# Designing a minibinder against a bacterial DUF4410 domain-containing protein

Target sequence: MLLAGAAGGIRWTPPKSWKAQPERPMRAATYTVPAAPGDAEPGECAVFYFGPGQGGGVDENIRRWIGQFSAVDGKPATRAASVRGMKVTHIDVSGSYAGMGGPMAPARTPKPGYRLLGAIIEGPEGAVFFKLTGPAKTVAAARAEFEAMIESAAKG

Starting minibinder: NRSLIRRLFRAIRFFLRRLRRFIRKVRRFKRRGGGKDEEKELKDELKELNSEFEDIKTGIDQLED

Backbone model:
């Protein structure tokens, strides 16, 4: 059975091959993305919604996502799109991914060869943030599915 | 802001409870000399804890302005 996601006045259809994870307090959804052959770990797609008028501007969140890389390969790419009248901003960043850090001062080494594909949909109740991260091959293999999920977004 | 703040407090309380439990597991593991399977479970749990903390940081960042 295919379960639609919902937040911020929109709904979307996650890819069938992605595994939905249990609810987390700060997330609208979390999906595990199958690892591509040769990759040691799967990807993750996190969906955030912070409430009407919350979450800051689109450019601010793109800077935050880029800032999660300790080193960026090449130049981050952004593009504007529209889905059923809703503005969508896409971001594509590759490099060494460190995330935001954690409280258990573990020996956290930035992960080289990582890619982030983001989409920010400005819906009727504010922005909904889709963040796909993982090893580059895994993210590349999932790109069409990610874009299809974003294109499935509809009000309701 | 009140909805996001309530979610943050809930997330923080949940995180702290899990962190305390995790610390107890690590102390028991070191005391008993646990095996590779238990070590991997602890590493996986630490990864989840770090991810939950990152969510809390993300939520705090959204309270700005």
């Amino acid at each position: 059975m295919l379960l639609a996601g919902a937040a911020g006045g929109i709904r979307w259809t996650p890819p069938k091959s992605w595994k939905a994870q249990p609810e987390r307090p700060m997330r609208a959804a979390t999906y595990t993305v199958p690892a591509a052959p040769g990759d040691a770990e799967p990807g993750e797609c996190a969906v955030f919604y912070f409430g009407p008028g919350q979450g800051g501007g689109v450019d601010e969140n793109i800077r935050r996502w880029i800032g999660q890389f300790s080193a960026v390969d090449g130049k981050p790419a952004t593009r504007a799109a529209s889905v059923r009248g809703m503005k969508v901003t896409h971001i594509d960043v590759s490099g060494s991914y460190a995330g935001m850090g954690g409280p258990m001062a573990p020996a956290r080494t930035p992960k080289p060869g990582y890619r982030l594909l983001g989409a920010i949909i400005e819906g009727p109740e504010g922005a909904v943030f889709f963040k796909l991260t993982g090893p580059a091959k895994t993210v590349a293999a999932a790109r069409a599915e990610f874009e299809a999920m974003i294109e499935s977004a509809a009000k309701g | 802001n009140r909805s996001l703040i309530r979610r943050l407090f809930r997330a923080i309380r949940f995180f702290l409870r899990r962190l305390r439990r995790f610390i107890r597991k690590v102390r028991r593991f070191k005391r008993r000399g646990g095996g590779k399977d238990e070590e991997k479970e602890l590493k996986d749990e630490l990864k989840e804890l770090n991810s939950e903390f990152e969510d809390i940081k993300t939520g705090i960042d959204q309270l700005e302005d």

Every structure and binding effect described here is a computational prediction, not a measurement.

1. Against the starting design, D55Y likely loses on binding by a wide margin. Asp55, in the binder's second helix, forms salt bridges with target Arg24 and Arg27 and rests against Met26. With tyrosine, no reliable placement of the binder emerges, plausibly because a bulky, neutral ring cannot replace a carboxylate between two arginines. The starting design remains the incumbent.

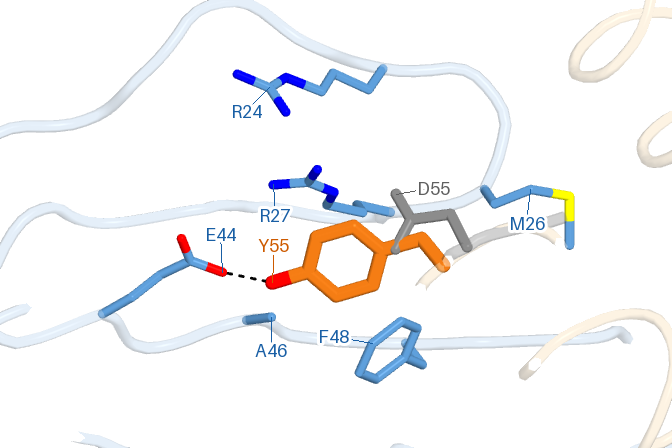
D55Y near target Arg24, Met26 and Arg27, with the old side chain gray, the new one orange and target residues blue. Throughout, dashed lines are the polar contacts of just the one model drawn; the discussion ignores those that don't recur across predictions.

2. The sequence containing L8I is predicted to bind more tightly and becomes the incumbent. Both residues lean from the binder's first helix onto target Met26. Isoleucine branches closer to the backbone and may fit better, but the contacts do not explain the gain.

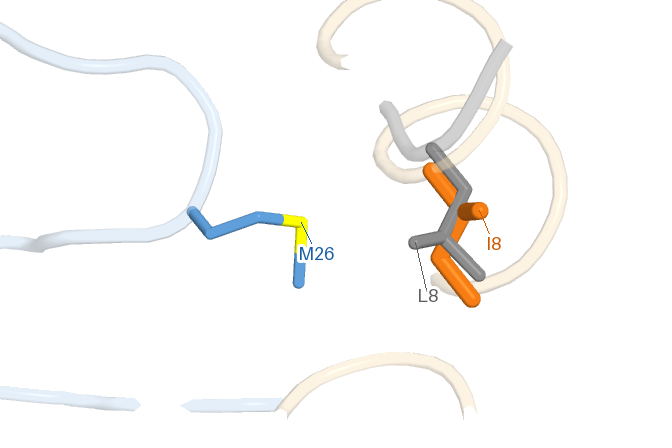
L8I beside target Met26.

3. R7T leaves an equally good predicted binder and is not kept. Binder Arg7 hydrogen-bonds to the backbone of target Tyr49, whereas the shorter threonine touches Met26. Binder Asn50 also gains contact with target Met104, while Ala11 loses Met26. The arginine's hydrogen bond seems replaceable.

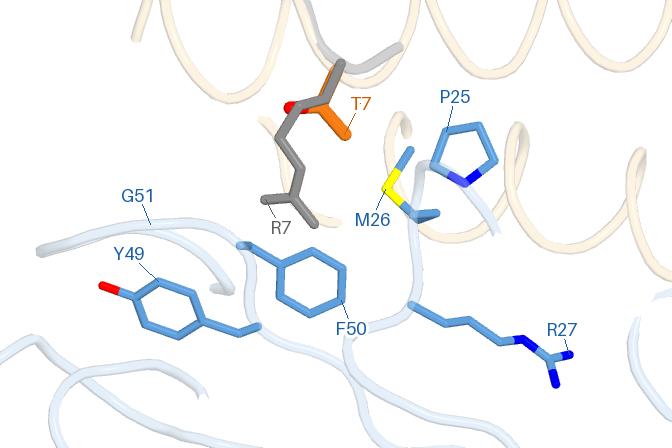
R7T near target Met26 and Tyr49.

4. Versus the incumbent, the R7A/F15K/D65S variant is probably much the weaker binder and is dropped. It has no dependable docked structure. The substitutions remove Arg7's hydrogen bond, put a charge where binder Phe15 grazes target Met104, and give up the terminal Asp65's salt bridge to target Arg64. The blame cannot be divided among them.

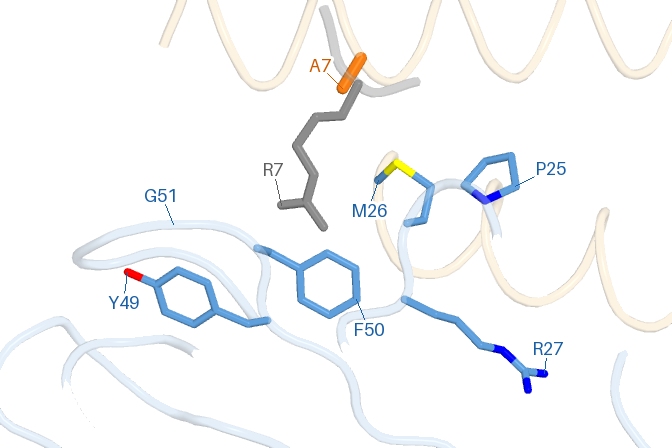
R7A near target Met26 and Tyr49.

5. Carrying E64K, the modelled complex appears more stable, and this variant becomes the incumbent. Binder Glu64, at the end of the second helix, has no lasting target contact, and lysine only brushes target Glu60 and Arg64. Removing a negative charge near Glu60 may help, though such faint contacts settle little.

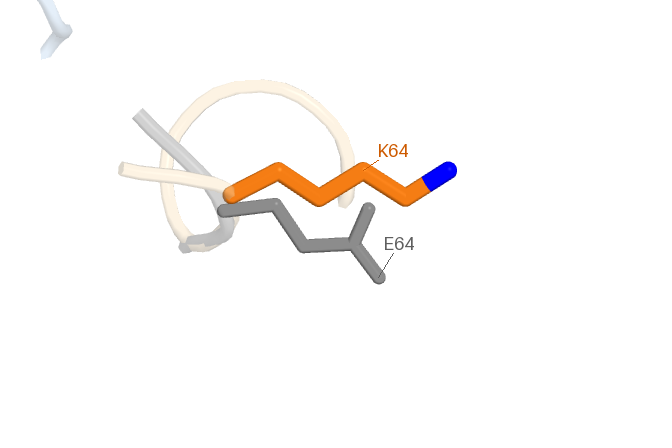
E64K, with no target residue close enough to draw.

6. Against the incumbent, N1S/N50D/T58F likely wins on binding, and all three substitutions are carried forward. Binder residue 1 still just grazes target Gln54. Where Asn50 hardly reached the target, Asp50 hydrogen-bonds to the Gly102 backbone, touches Ala105 and forms a salt bridge with Arg108. Binder Phe58 keeps threonine's contacts with target Phe48 and Phe50 and adds Trp65 and Phe129. Charge pairing and aromatic packing could each contribute, but neither is tested alone.

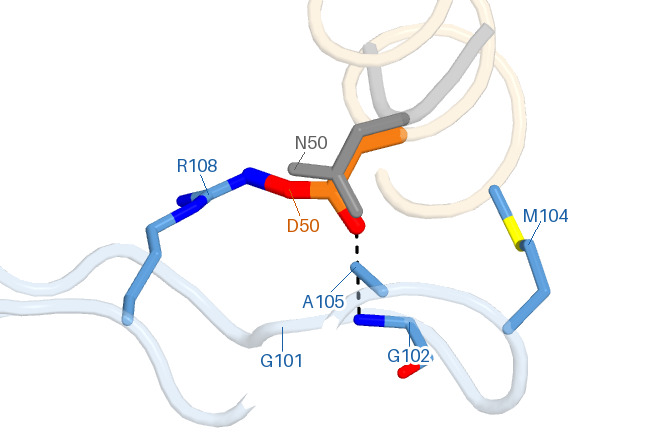
N50D near target Gly102, Ala105 and Arg108.

7. The sequence containing F53Y is expected to bind about as tightly, so the incumbent stays. Either binder ring lies against target Gly102 and Pro103, where the loop offers a surface with little side-chain bulk. Tyrosine also reaches Gly101, but binder Glu54 loses its hydrogen bond to that residue. The hydroxyl brings no evident net benefit.

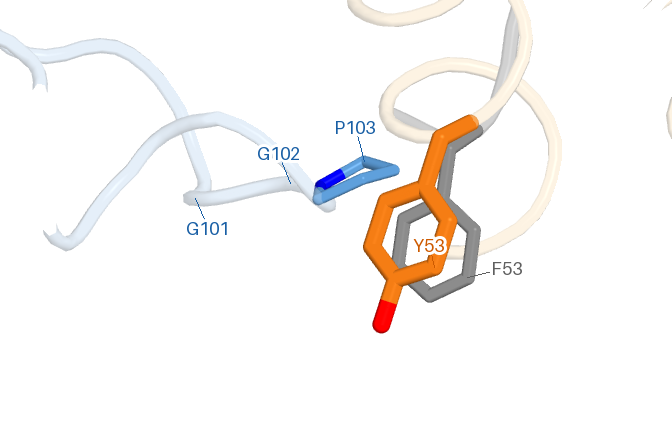
F53Y against target Gly101, Gly102 and Pro103.

8. L4M/I56L/Q62N leaves a weaker predicted binder and is set aside. Binder Met4 keeps leucine's contact with target Phe50 but loses Gln54, while Leu56 sits more firmly on Met26. Binder Asn62 preserves glutamine's contacts and adds a backbone hydrogen bond to target Gly55. Elsewhere, contacts with target Pro25, Gly101 and Met104 fall away while others form, leaving no clear culprit.

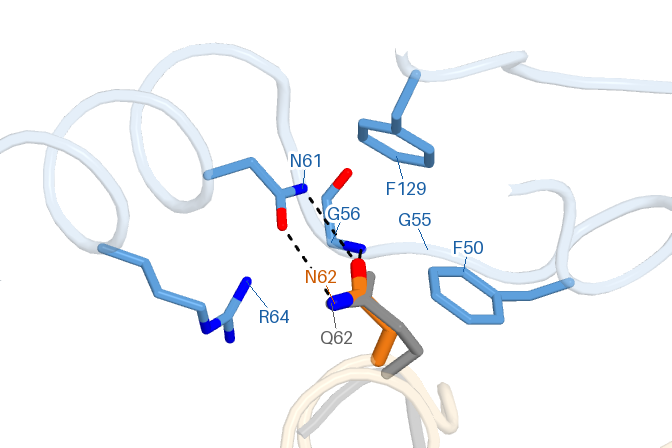
Q62N near target Phe50, Gly55, Gly56 and Asn61.

9. Versus the incumbent, the D55Q/D61M/L63Y variant is probably a far weaker binder and is discarded. Its position on the target is uncertain. Binder Asp55 gives up the charge that pairs with target Arg24 and Arg27, Asp61 gives up the one that pairs with Arg64, and a ring replaces Leu63 at the fringe near Gln54. Lost salt bridges would fit step 1, though no substitution is isolated here.

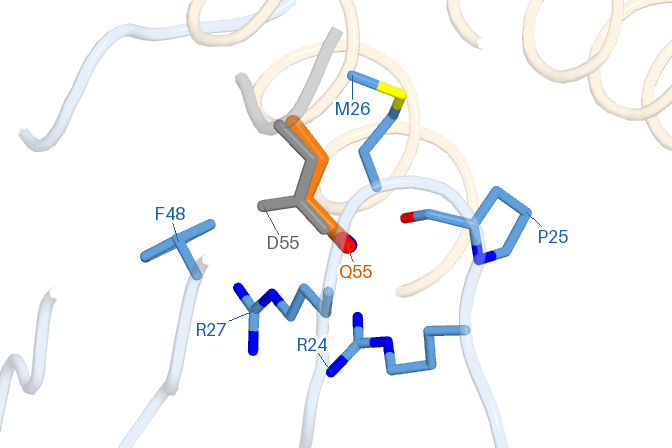
D55Q near target Arg24 and Arg27.

10. Carrying S51W, the modelled complex appears less stable, so serine stays. Binder Ser51 hydrogen-bonds to target Arg24 and Arg27, right beside Asp55. Tryptophan lies against target Arg24 and Glu44 but makes none of those bonds. A small polar group seems to suit these arginines better than a large ring.

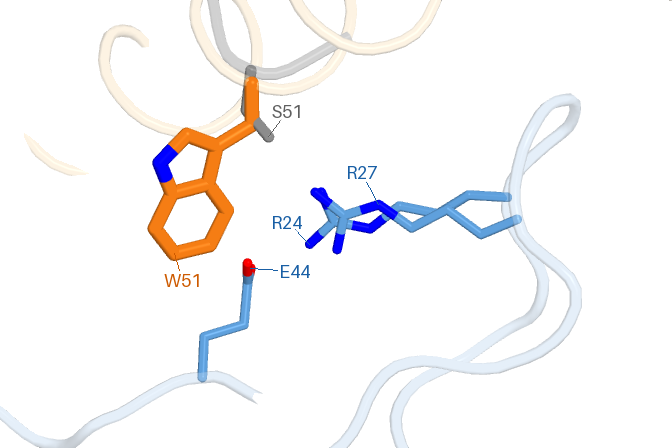
S51W near target Arg24, Arg27 and Glu44.

11. Against the incumbent, S1H/A11V/F58N likely ties on binding and is not adopted. Binder His1 grazes target Gln54 as serine did, and Val11 keeps alanine's contacts with Pro25 and Met26. Binder Asn58 trades the whole aromatic cluster for target Met100. Either the other substitutions compensate, or Phe58 matters less than its contacts suggest.

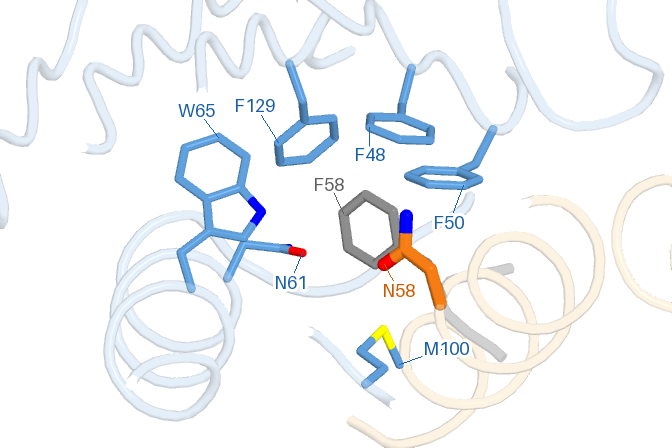
F58N near target Phe48, Phe50, Trp65, Met100 and Phe129.

12. The sequence containing S1N is predicted to bind with much the same tightness, and the incumbent stands. Asparagine at the binder's tip touches target Gln54 more fully than serine, apparently to little effect. Because this reverses one part of step 6, that earlier gain probably comes from N50D, T58F or both.

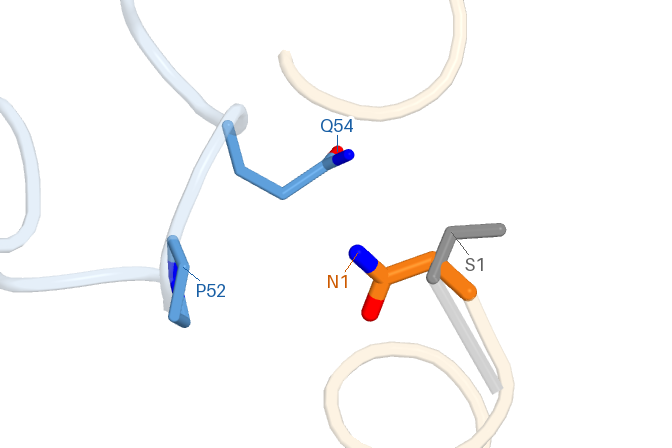
S1N near target Pro52 and Gln54.

13. L4M/I8Y/D61E leaves a much weaker predicted binder and is rejected. Binder Met4 stays on target Phe50 and exchanges Gln54 for Gly51. Tyr8 still touches target Met26, and Glu61 keeps the salt bridge to Arg64. All three side chains are longer and may fit less comfortably, but the contacts do not account for so large a loss.

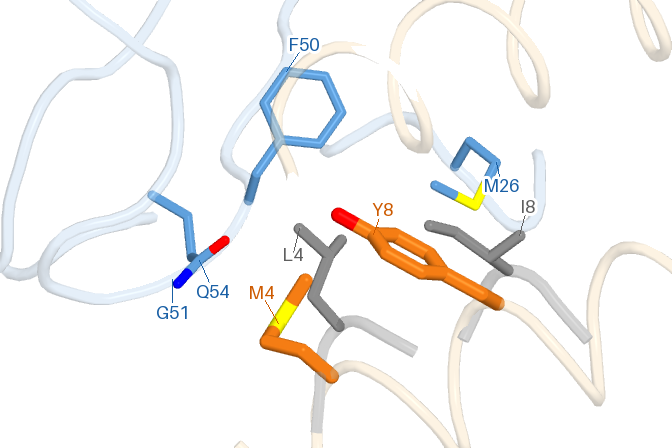
L4M and I8Y near target Met26, Phe50, Gly51 and Gln54.

14. Versus the incumbent, the R7K variant is probably an equally good binder and is not kept. Binder Arg7 now hydrogen-bonds to the backbone of target Met26 and Tyr49. Lysine retains the Tyr49 bond and lies against Met26. As in step 3, arginine itself seems unnecessary.

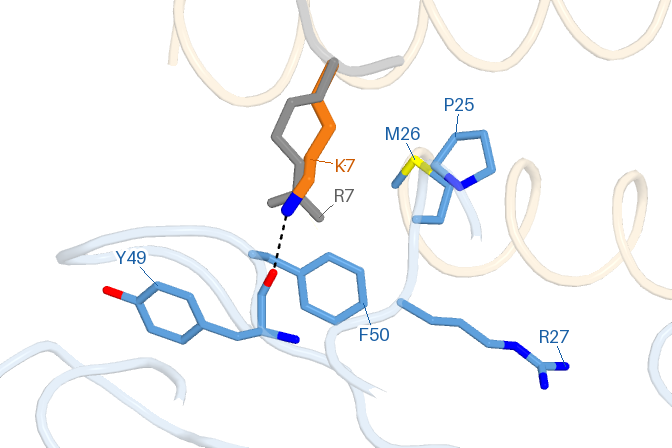
R7K near target Met26 and Tyr49.

15. Carrying K64A, the modelled complex appears as stable as the incumbent, which is retained. Neither side chain at binder position 64 holds a lasting target contact. Since alanine does as well as lysine, step 5 probably gains from losing glutamate rather than from adding positive charge.

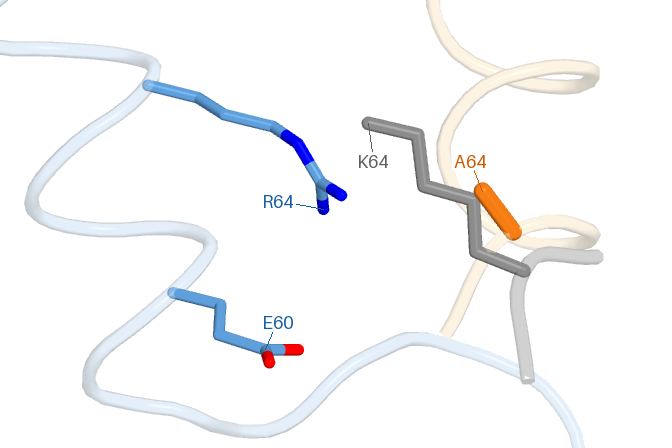
K64A near target Glu60 and Arg64.

16. Against the incumbent, R7Q/L19I/L46A likely wins on binding and takes its place. Binder Gln7 exchanges arginine's hydrogen bonds for one to the backbone of target Pro25, and rests on Met26. Ile19 keeps leucine's contact with target Met104, while Ala46 largely withdraws from it. Binder Phe22 and Asp50 now meet Met104, and Phe15 leaves it. Repacking around this methionine may help, but no single substitution can be credited.

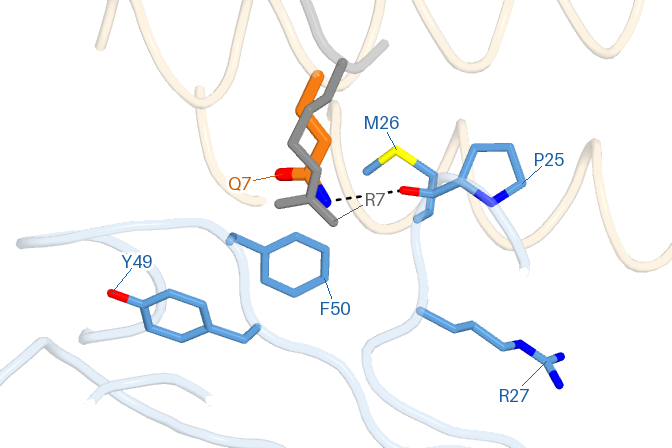
R7Q near target Pro25, Met26 and Tyr49.

The best design carries N1S/R7Q/L8I/L19I/L46A/N50D/T58F/E64K and is predicted to bind far better than the start, with a confidently modelled interface.

Final sequence: SRSLIRQIFRAIRFFLRRIRRFIRKVRRFKRRGGGKDEEKELKDEAKELDSEFEDIKFGIDQLKD

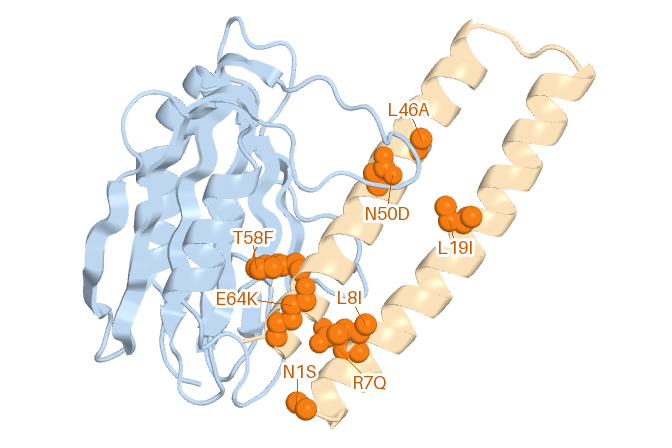
The final complex, with the target pale blue, the binder pale orange and side chains that differ from the start as orange spheres.

The predictions favor a binder whose second helix presents acids to the target's arginines: Asp55 to Arg24 and Arg27, Asp50 and Glu54 to Arg108, and Asp61 and Asp65 to Arg64. The evidence is strongest for Asp55 and for its small, hydrogen-bonding neighbor Ser51. Glu54 and Lys57 also bond to the backbone of target Met100 and Gly101, although neither is varied.

Nonpolar side chains supply most of the rest. The favored design places Leu4 on target Phe50, Ile8 on Met26, and Ile19, Phe22 and Leu49 around Met104. Either phenylalanine or tyrosine at binder position 53 suits target Gly102 and Pro103. Binder Phe58 reaches the target's aromatic cluster but may not be essential, and positions 1 and 7 accept several polar residues.

The predictions argue against bulky rings at binder positions 51 and 55, and against glutamate at 64. More tentatively, since these changes come only in groups, they discourage methionine at 4, tyrosine at 8, and removing the acids at 61 and 65.